# Side-chain changes in a minibinder against a putative methyltransferase

The target is a putative methyltransferase from Actinomycetes.

Target sequence: MTYDPHGLFTGAAPFYARHRPGYPAALFTTVSERFDLDGTQQVLDLGCGTGQIALRLAPLVAHVHAVDPDTQMLHEGAKLATAAGIDNISWREGDSYHLDALDLPALDLVTMGASFHWTDRASLLADLDHRLTAAGAVVLASGGPPATATAPPWNDIVTEVRTAHLGAARRAGTSTYTHPRLTHTEVLATSAFSDIDVTTWHWDLDRDIDSVIGLQFSFSYSAPGQFSDESARAAFADDLRAALVEKFGADAVLTEHLTTELIIATRPNGGS

Starting binder sequence: SPRIEEAYVLRTFREDGKVIINLFDAMTGELKKKVILHGVTILEGIRIFLRLVEEINREGYREFVRRMPPILEI

The predicted pose of the binder on its target:
Amino acid sequence: MTYDPHGLFTGAAPFYARHRPGYPAALFTTVSERFDLDGTQQVLDLGCGTGQIALRLAPLVAHVHAVDPDTQMLHEGAKLATAAGIDNISWREGDSYHLDALDLPALDLVTMGASFHWTDRASLLADLDHRLTAAGAVVLASGGPPATATAPPWNDIVTEVRTAHLGAARRAGTSTYTHPRLTHTEVLATSAFSDIDVTTWHWDLDRDIDSVIGLQFSFSYSAPGQFSDESARAAFADDLRAALVEKFGADAVLTEHLTTELIIATRPNGGS
Amino acid sequence: SPRIEEAYVLRTFREDGKVIINLFDAMTGELKKKVILHGVTILEGIRIFLRLVEEINREGYREFVRRMPPILEI
Repeated sequence: MTYDPHGLFTGAAPFYARHRPGYPAALFTTVSERFDLDGTQQVLDLGCGTGQIALRLAPLVAHVHAVDPDTQMLHEGAKLATAAGIDNISWREGDSYHLDALDLPALDLVTMGASFHWTDRASLLADLDHRLTAAGAVVLASGGPPATATAPPWNDIVTEVRTAHLGAARRAGTSTYTHPRLTHTEVLATSAFSDIDVTTWHWDLDRDIDSVIGLQFSFSYSAPGQFSDESARAAFADDLRAALVEKFGADAVLTEHLTTELIIATRPNGGS
Repeated sequence: SPRIEEAYVLRTFREDGKVIINLFDAMTGELKKKVILHGVTILEGIRIFLRLVEEINREGYREFVRRMPPILEI
């Protein structure tokens, strides 16, 4: 569940959709092969955002129920679905605490891209045990630069320019993330979904200067809404461009090193 | 354009009253390591599983595979 009570993500959705790295195609191949996706399945994508999972699964299944509390994200996802000719996604405002209100059918998969940590995880899994078919699964995806990986080449420059425009204190927005006592895998192990696969991909994404700049507007702490007006946002973008061009050259190819993790959790003797 | 540098799967399940942890190379499908845990609860097995995940992340997949014996029974 993404919670934005102060509008910190205002204006971020198009940048999120365009510049956040998403998930490697291999993740969707893994899910498709693991569950023999054949166009008949019902999927809940909980905390769907702009649809980075929903849009990629929709061609493989009967229907995706894409649920997010942020209507700006849902609107952007629906625009992307229409542009791609995808017509089997329902975009619904909602959260993990109120699934009954969504009138969901029996589900074959429940997917969560970087959203499980915002839920009451044990209670959600108990609820999902009543909604998922016998062979159904909980599927968790996460990604982005790992904390222990080499920082991207633009990190120091972006930090300096952001500090100059927005200050050193990062407005955490909706909440401060506190590391949970139990990992997602530990919580899953104490649920009905105790057969667990963790797949890890290490992959690279090349970005030009414009993509590095656009990526910054996808984060809550530097989203367009953090600036007093469009002129202020444009001034930040201009300063960042100048600094990046000075360091790397206008035609730079800047490589981001990414780790993506996929957790598939099934019931013992129910998955394969 | 994305390029996959490496990929691996850690899979845990129960078999014959034991907790099994298998490491597969996800690019080839090859089983690289098997850890067999006797007399552990599911949660104890998961905590060992997570330590393996952390160790791979810390030292790197290729170094972990080189260092770790192919079968470890505890």

All structures and binding outcomes here are computed, not measured.

## 1. E6D

Binder Glu6, in the first strand, lies against target His202 and pairs with its backbone. As far as predicted binding goes, E6D is neutral, and the parent sequence, the best design so far, keeps Glu6.

Asp6 preserves the backbone pairing and adds a hydrogen bond to His202, while binder Glu5 now leans on that histidine. These contacts may offset the shorter reach.

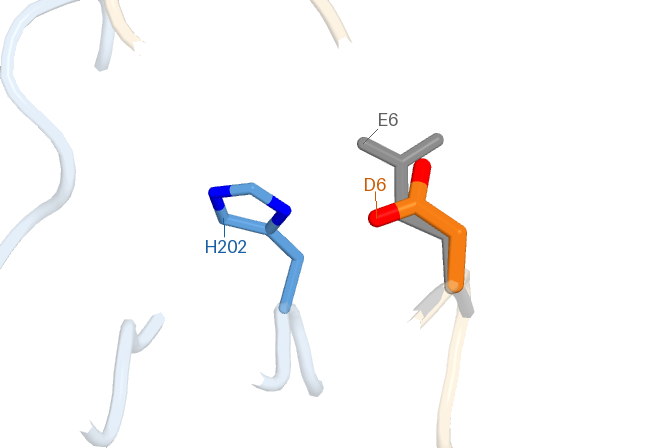
E6D beside target His202, with the old side chain gray, the new one orange and target residues blue. Each close-up shows one of several predicted models, with close polar atoms joined by dashes; the description keeps to bonds found in a majority of the models.

## 2. I46V

Binder Ile46, in the first helix, rests on Thr185, Glu186 and Ala189 of a target helix. I46V trims it by one carbon. The modelled grip tightens, and Val46 enters the parent sequence.

Valine touches the same residues, so the contacts do not explain the gain. Perhaps a smaller side chain lets the helices fit together more comfortably.

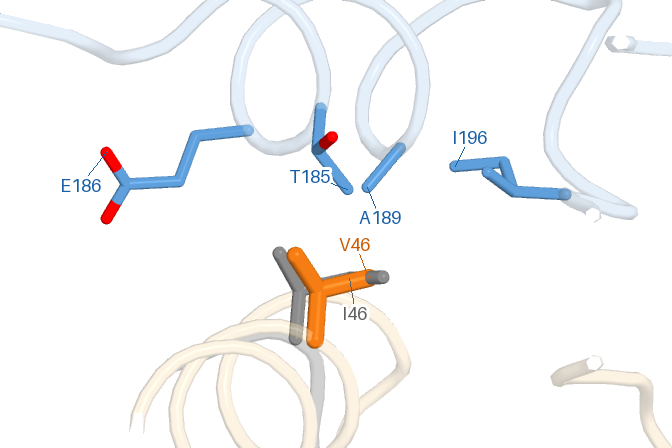
I46V with target Thr185, Glu186, Ala189 and Ile196.

## 3. E6N

E6N replaces binder Glu6, the partner of target His202, with a shorter, uncharged amide. With this change, the predicted complex seems more loosely bound, so Glu6 stays.

Asn6 keeps the same contacts, although binder Ile4 loses touch with target Trp203. Nothing at position 6 itself clearly accounts for the decline.

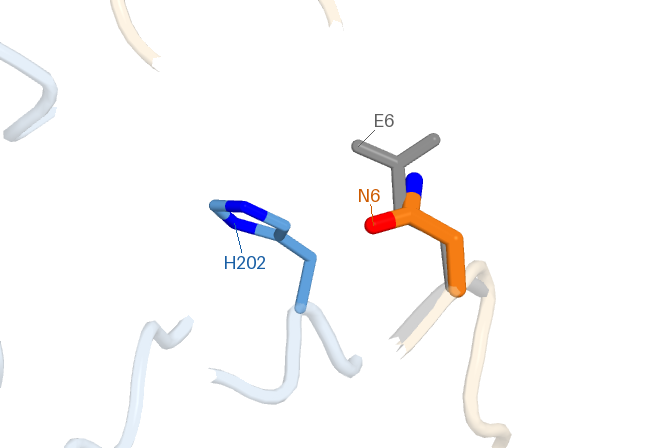
E6N next to target His202.

## 4. V9T

Binder Val9 sits in the first strand against target Thr199, and V9T swaps one of its methyl groups for a hydroxyl. Against the parent sequence, the mutant likely wins on predicted binding, and Thr9 is carried forward.

Thr9 hydrogen-bonds to Thr199. Threonine keeps the branched shape that suits a strand, and giving a polar neighbor a partner plausibly supplies the gain.

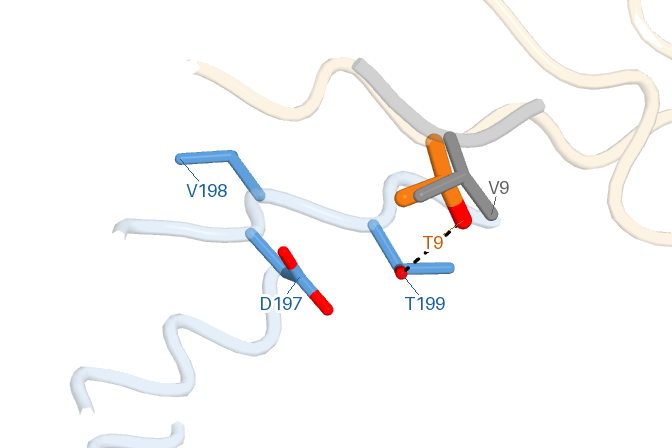
V9T with target Asp197, Val198 and Thr199.

## 5. V46Y

V46Y puts a large aromatic ring where binder Val46 meets target Thr185, Glu186 and Ala189. The mutant is predicted to bind more loosely than the parent sequence and is set aside.

Tyr46 keeps Ala189, reaches target Ile196 and hydrogen-bonds to the backbone of target Ser194. However, it leaves Thr185 and Glu186, and binder Phe49 also loses Thr185. The ring probably disturbs the fit between the helices more than its new contacts repay.

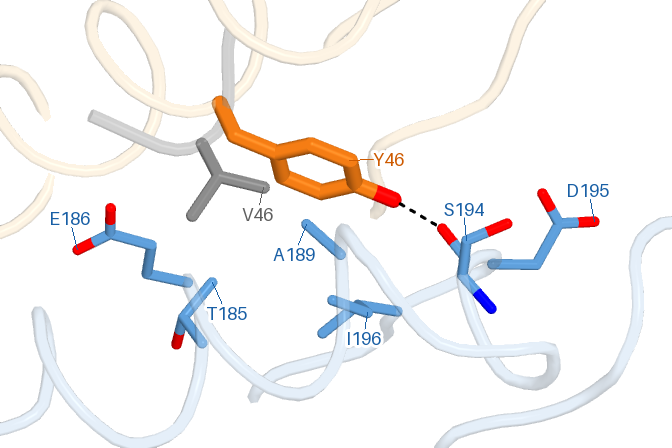
V46Y among target Thr185, Glu186, Ala189, Ser194 and Ile196.

## 6. R3P

Binder Arg3, early in the first strand, pairs with the backbone of target Asp204 and forms salt bridges with Asp204 and Asp206. Following R3P, the binder is expected to bind more weakly, so Arg3 remains.

Pro3 only grazes target Trp203 and Asp204. Binder Glu5 also slips off Asp204, and binder Tyr8 loses its hydrogen bond to target His202. Proline has neither a positive charge nor a backbone amide hydrogen, and either absence could matter.

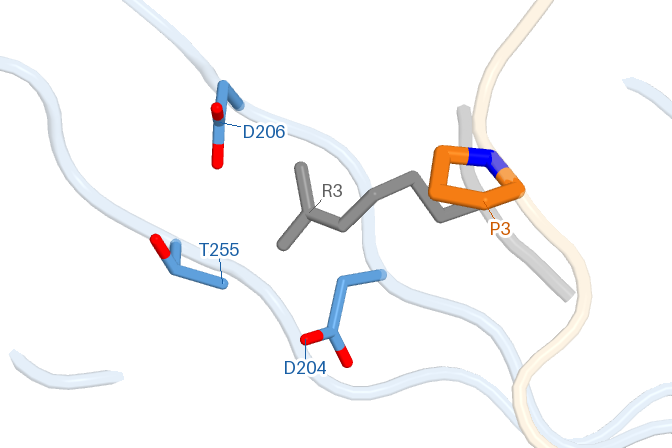
R3P with target Asp204, Asp206 and Thr255.

## 7. R11I

Binder Arg11, in the first strand, lies along target Asp197 and forms a salt bridge with it, close to the like charge of target Arg34. For predicted binding, R11I is detrimental, and Arg11 is retained.

Ile11 still touches Asp197 but cannot pair with its charge, which likely costs more than any relief from Arg34 returns. The binder's Ile4 contact with target Trp203 and its Tyr8 hydrogen bond to target His202 also disappear.

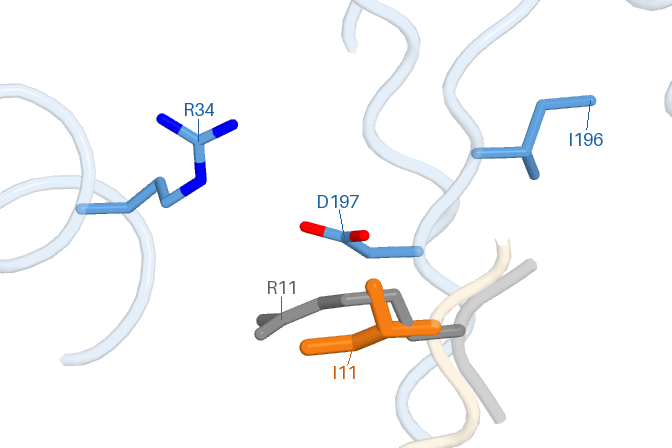
R11I near target Arg34, Ile196 and Asp197.

## 8. L43V

Binder Leu43, in the first helix, contacts target Glu186 and Thr190. L43V shortens this side chain. The computed grip stays about as it was, and the parent sequence keeps Leu43.

Val43 makes no lasting contact with the target, and binder Tyr8 loses its hydrogen bond to target His202. Both that bond and the leucine's contacts therefore seem to contribute little.

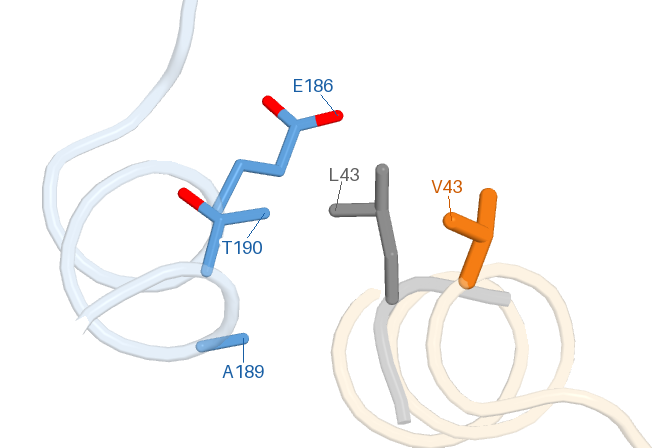
L43V with target Glu186, Ala189 and Thr190.

## 9. R11E

R11E reverses the charge of binder Arg11, the salt-bridge partner of target Asp197. With this change, the modelled complex seems far more loosely bound, and the mutant is dropped.

The prediction cannot place this binder reliably on the target, so its contacts cannot be read. Trading attraction to Asp197 for repulsion is a reasonable guess at the cause.

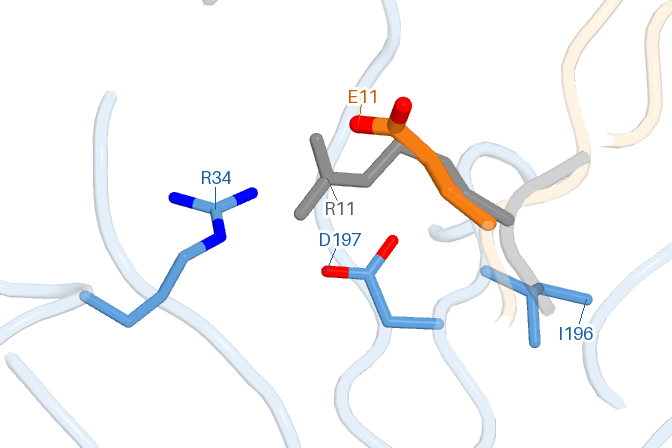
R11E laid onto the parent sequence's pose, with target Arg34, Ile196 and Asp197.

## 10. R11L

R11L puts a hydrophobic leucine where binder Arg11 pairs with target Asp197. Against the parent sequence, it is predicted to lose on binding by a wide margin, so Arg11 stays.

Leu11 touches Asp197 without a salt bridge, and the bond from binder Tyr8 to target His202 is absent. Every replacement here removes the positive charge and fares worse, suggesting that the charge matters. The contacts do not show why leucine costs more than isoleucine.

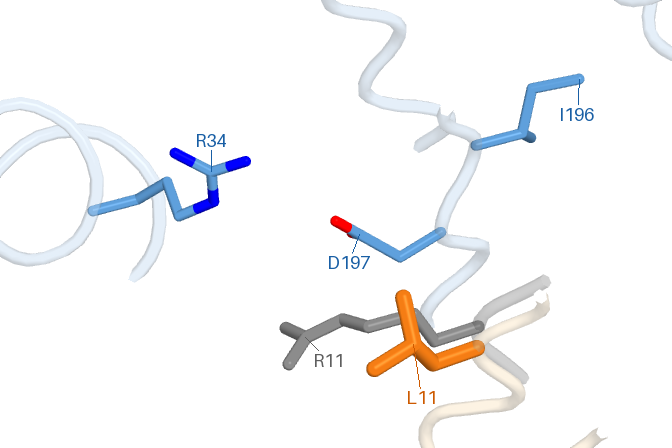
R11L beside target Arg34, Ile196 and Asp197.

## 11. I4L

Binder Ile4, in the first strand, nestles against target Trp201 and Trp203, and I4L moves its branch point. Predicted binding is on par with the parent sequence, which keeps Ile4.

Leu4 meets the same tryptophans, although binder Tyr8 again loses its bond to target His202. This aromatic surface appears to accept either hydrophobic shape.

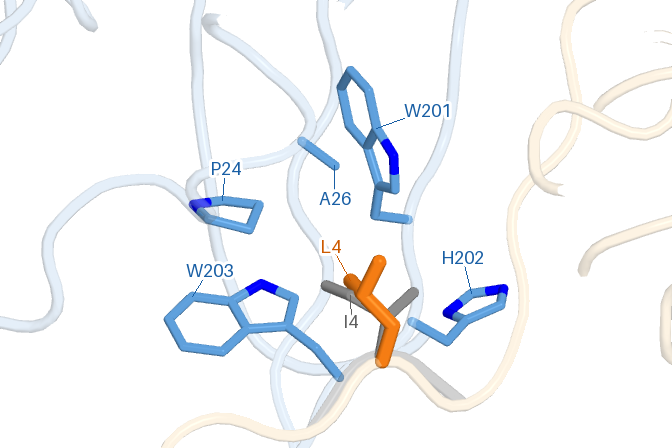
I4L with target Pro24, Ala26, Trp201, His202 and Trp203.

## 12. E6M

E6M replaces binder Glu6, which lies against target His202, with a flexible nonpolar residue. Following this change, the binder is expected to bind about as strongly as before, and Glu6 is kept.

Met6 preserves the backbone pairing and side-chain contact with His202, while binder Tyr8's bond to it is lost. Negative charge thus seems unnecessary here, and its removal alone cannot explain the asparagine result.

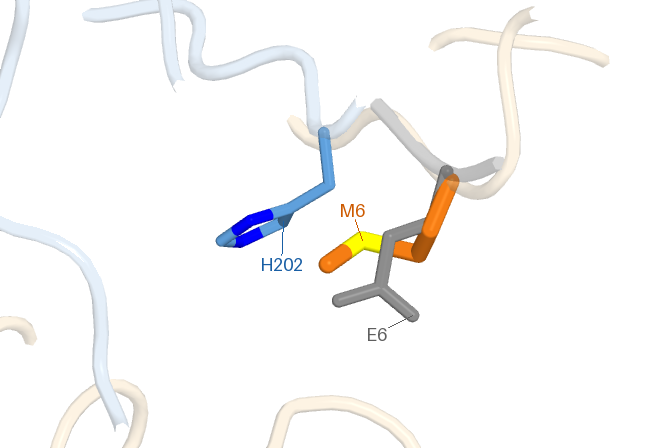
E6M alongside target His202.

## 13. F49M

Binder Phe49, in the first helix, touches Thr185 in the target's helix and Val198 in its strand. As far as predicted binding goes, F49M is beneficial, and Met49 joins the parent sequence.

Met49 keeps those partners. Binder Ile42 gains contact with target Ser194, and binder Leu43 with target Ala189, while binder Tyr8 loses its bond to target His202. A flexible chain in place of a rigid ring may let the helix settle more snugly.

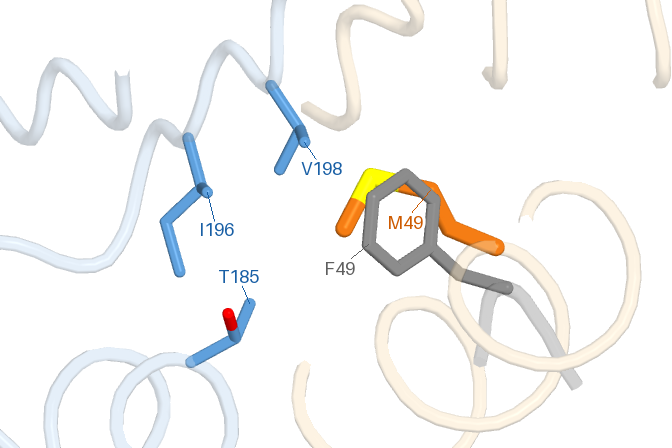
F49M with target Thr185, Ile196 and Val198.

## 14. L50E

Binder Leu50, in the first helix, covers target Thr183, Thr185 and Glu186. L50E brings a negative charge to this spot. The predicted grip is essentially unchanged, so Leu50 remains.

Glu50 hydrogen-bonds to Thr183 and Thr185 but sits against the likewise negative Glu186. The new bonds and the repulsion may roughly cancel.

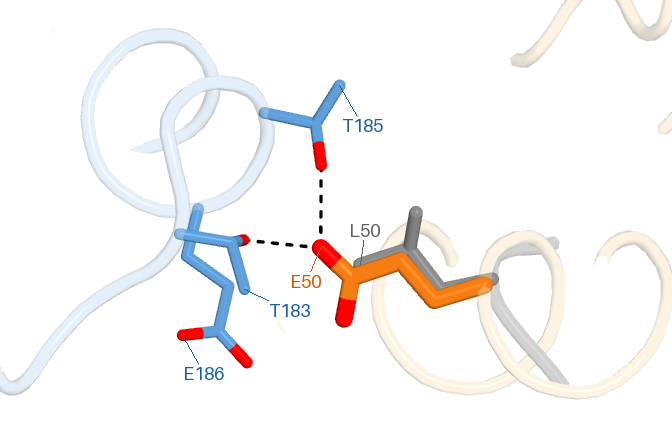
L50E near target Thr183, Thr185 and Glu186.

## 15. S1N

Ser1, at the binder's amino terminus, only brushes target Asp204 and Asp206. The S1N mutant is computed to bind about as well as the parent sequence and is not adopted.

Asn1 is just as marginally engaged with those aspartates, which probably explains the indifference.

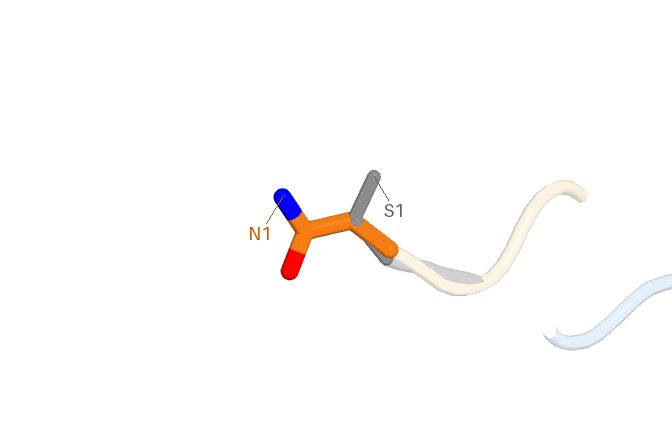
S1N, with no target residue close enough to be drawn.

## 16. V46Q

In the current parent sequence, binder Val46 rests on target Thr185 and Ala189. V46Q makes it longer and polar. This mutant likely loses on predicted binding, and Val46 stays.

Gln46 keeps Ala189 but trades Thr185 for target Ile196, as tyrosine does. Isoleucine, tyrosine and glutamine are all larger than valine and all fare worse, which suggests limited room.

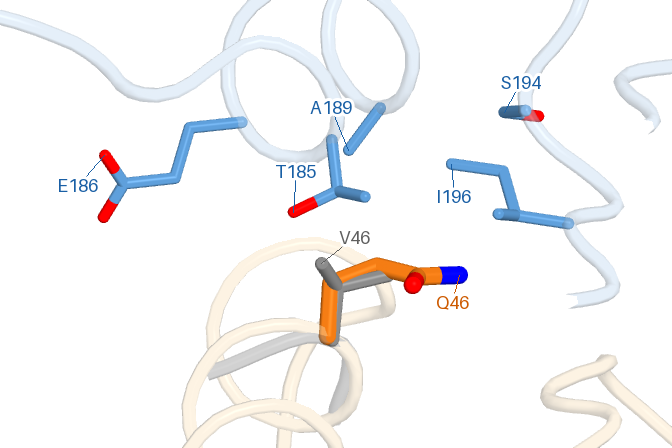
V46Q among target Thr185, Glu186, Ala189, Ser194 and Ile196.

## 17. D16L

Binder Asp16 lies in a loop with no persistent target contact, and D16L makes it hydrophobic. Predicted binding is level with the parent sequence, so Asp16 is kept.

Leu16 finds no stable partner either, consistent with a position outside the interface.

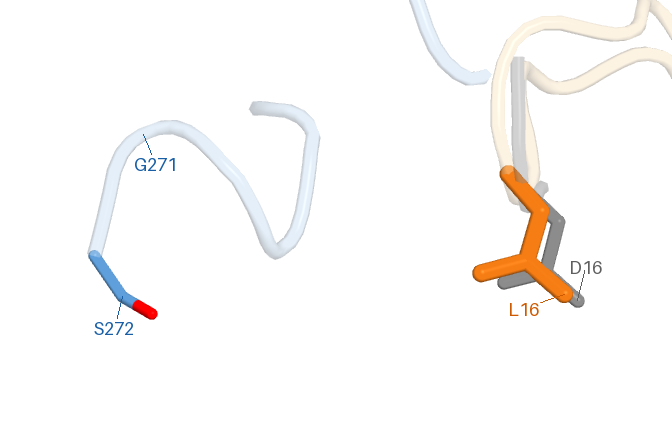
D16L with target Gly271 and Ser272.

## What this target wants from a binder

The best design overall carries V9T/I46V/F49M. It is predicted to bind far better than the start, with a confidently modelled interface.

Final binder sequence: SPRIEEAYTLRTFREDGKVIINLFDAMTGELKKKVILHGVTILEGVRIMLRLVEEINREGYREFVRRMPPILEI

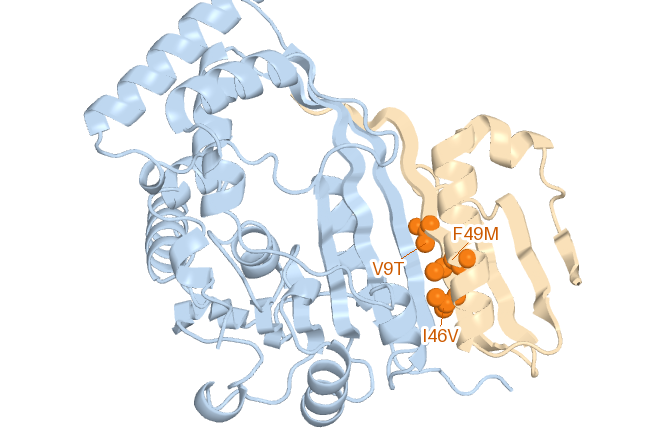
The whole final complex, with the target pale blue, the binder pale orange and the side chains of V9T/I46V/F49M as orange spheres.

The predictions favor a binder strand, from Arg3 to Thr12, whose backbone pairs with the target strand from Asp204 back to Ile196. They favor arginine near each end, with binder Arg3 facing target Asp204 and Asp206, and binder Arg11 facing target Asp197. Between them, binder position 4 suits isoleucine or leucine against target Trp201 and Trp203, and position 9 suits threonine, which hydrogen-bonds to target Thr199.

On the binder helix, they favor compact valine at 46 against target Thr185 and Ala189, and flexible methionine at 49 against target Thr185 and Val198. Binder Arg47 forms a salt bridge with target Glu186, though no mutant tests it.

Binder positions 1, 16, 43 and 50 tolerate the changes tried, and position 6 accepts aspartate or methionine. The predictions advise against asparagine at 6, proline at 3, larger side chains at 46 and, above all, hydrophobic or acidic replacements for Arg11.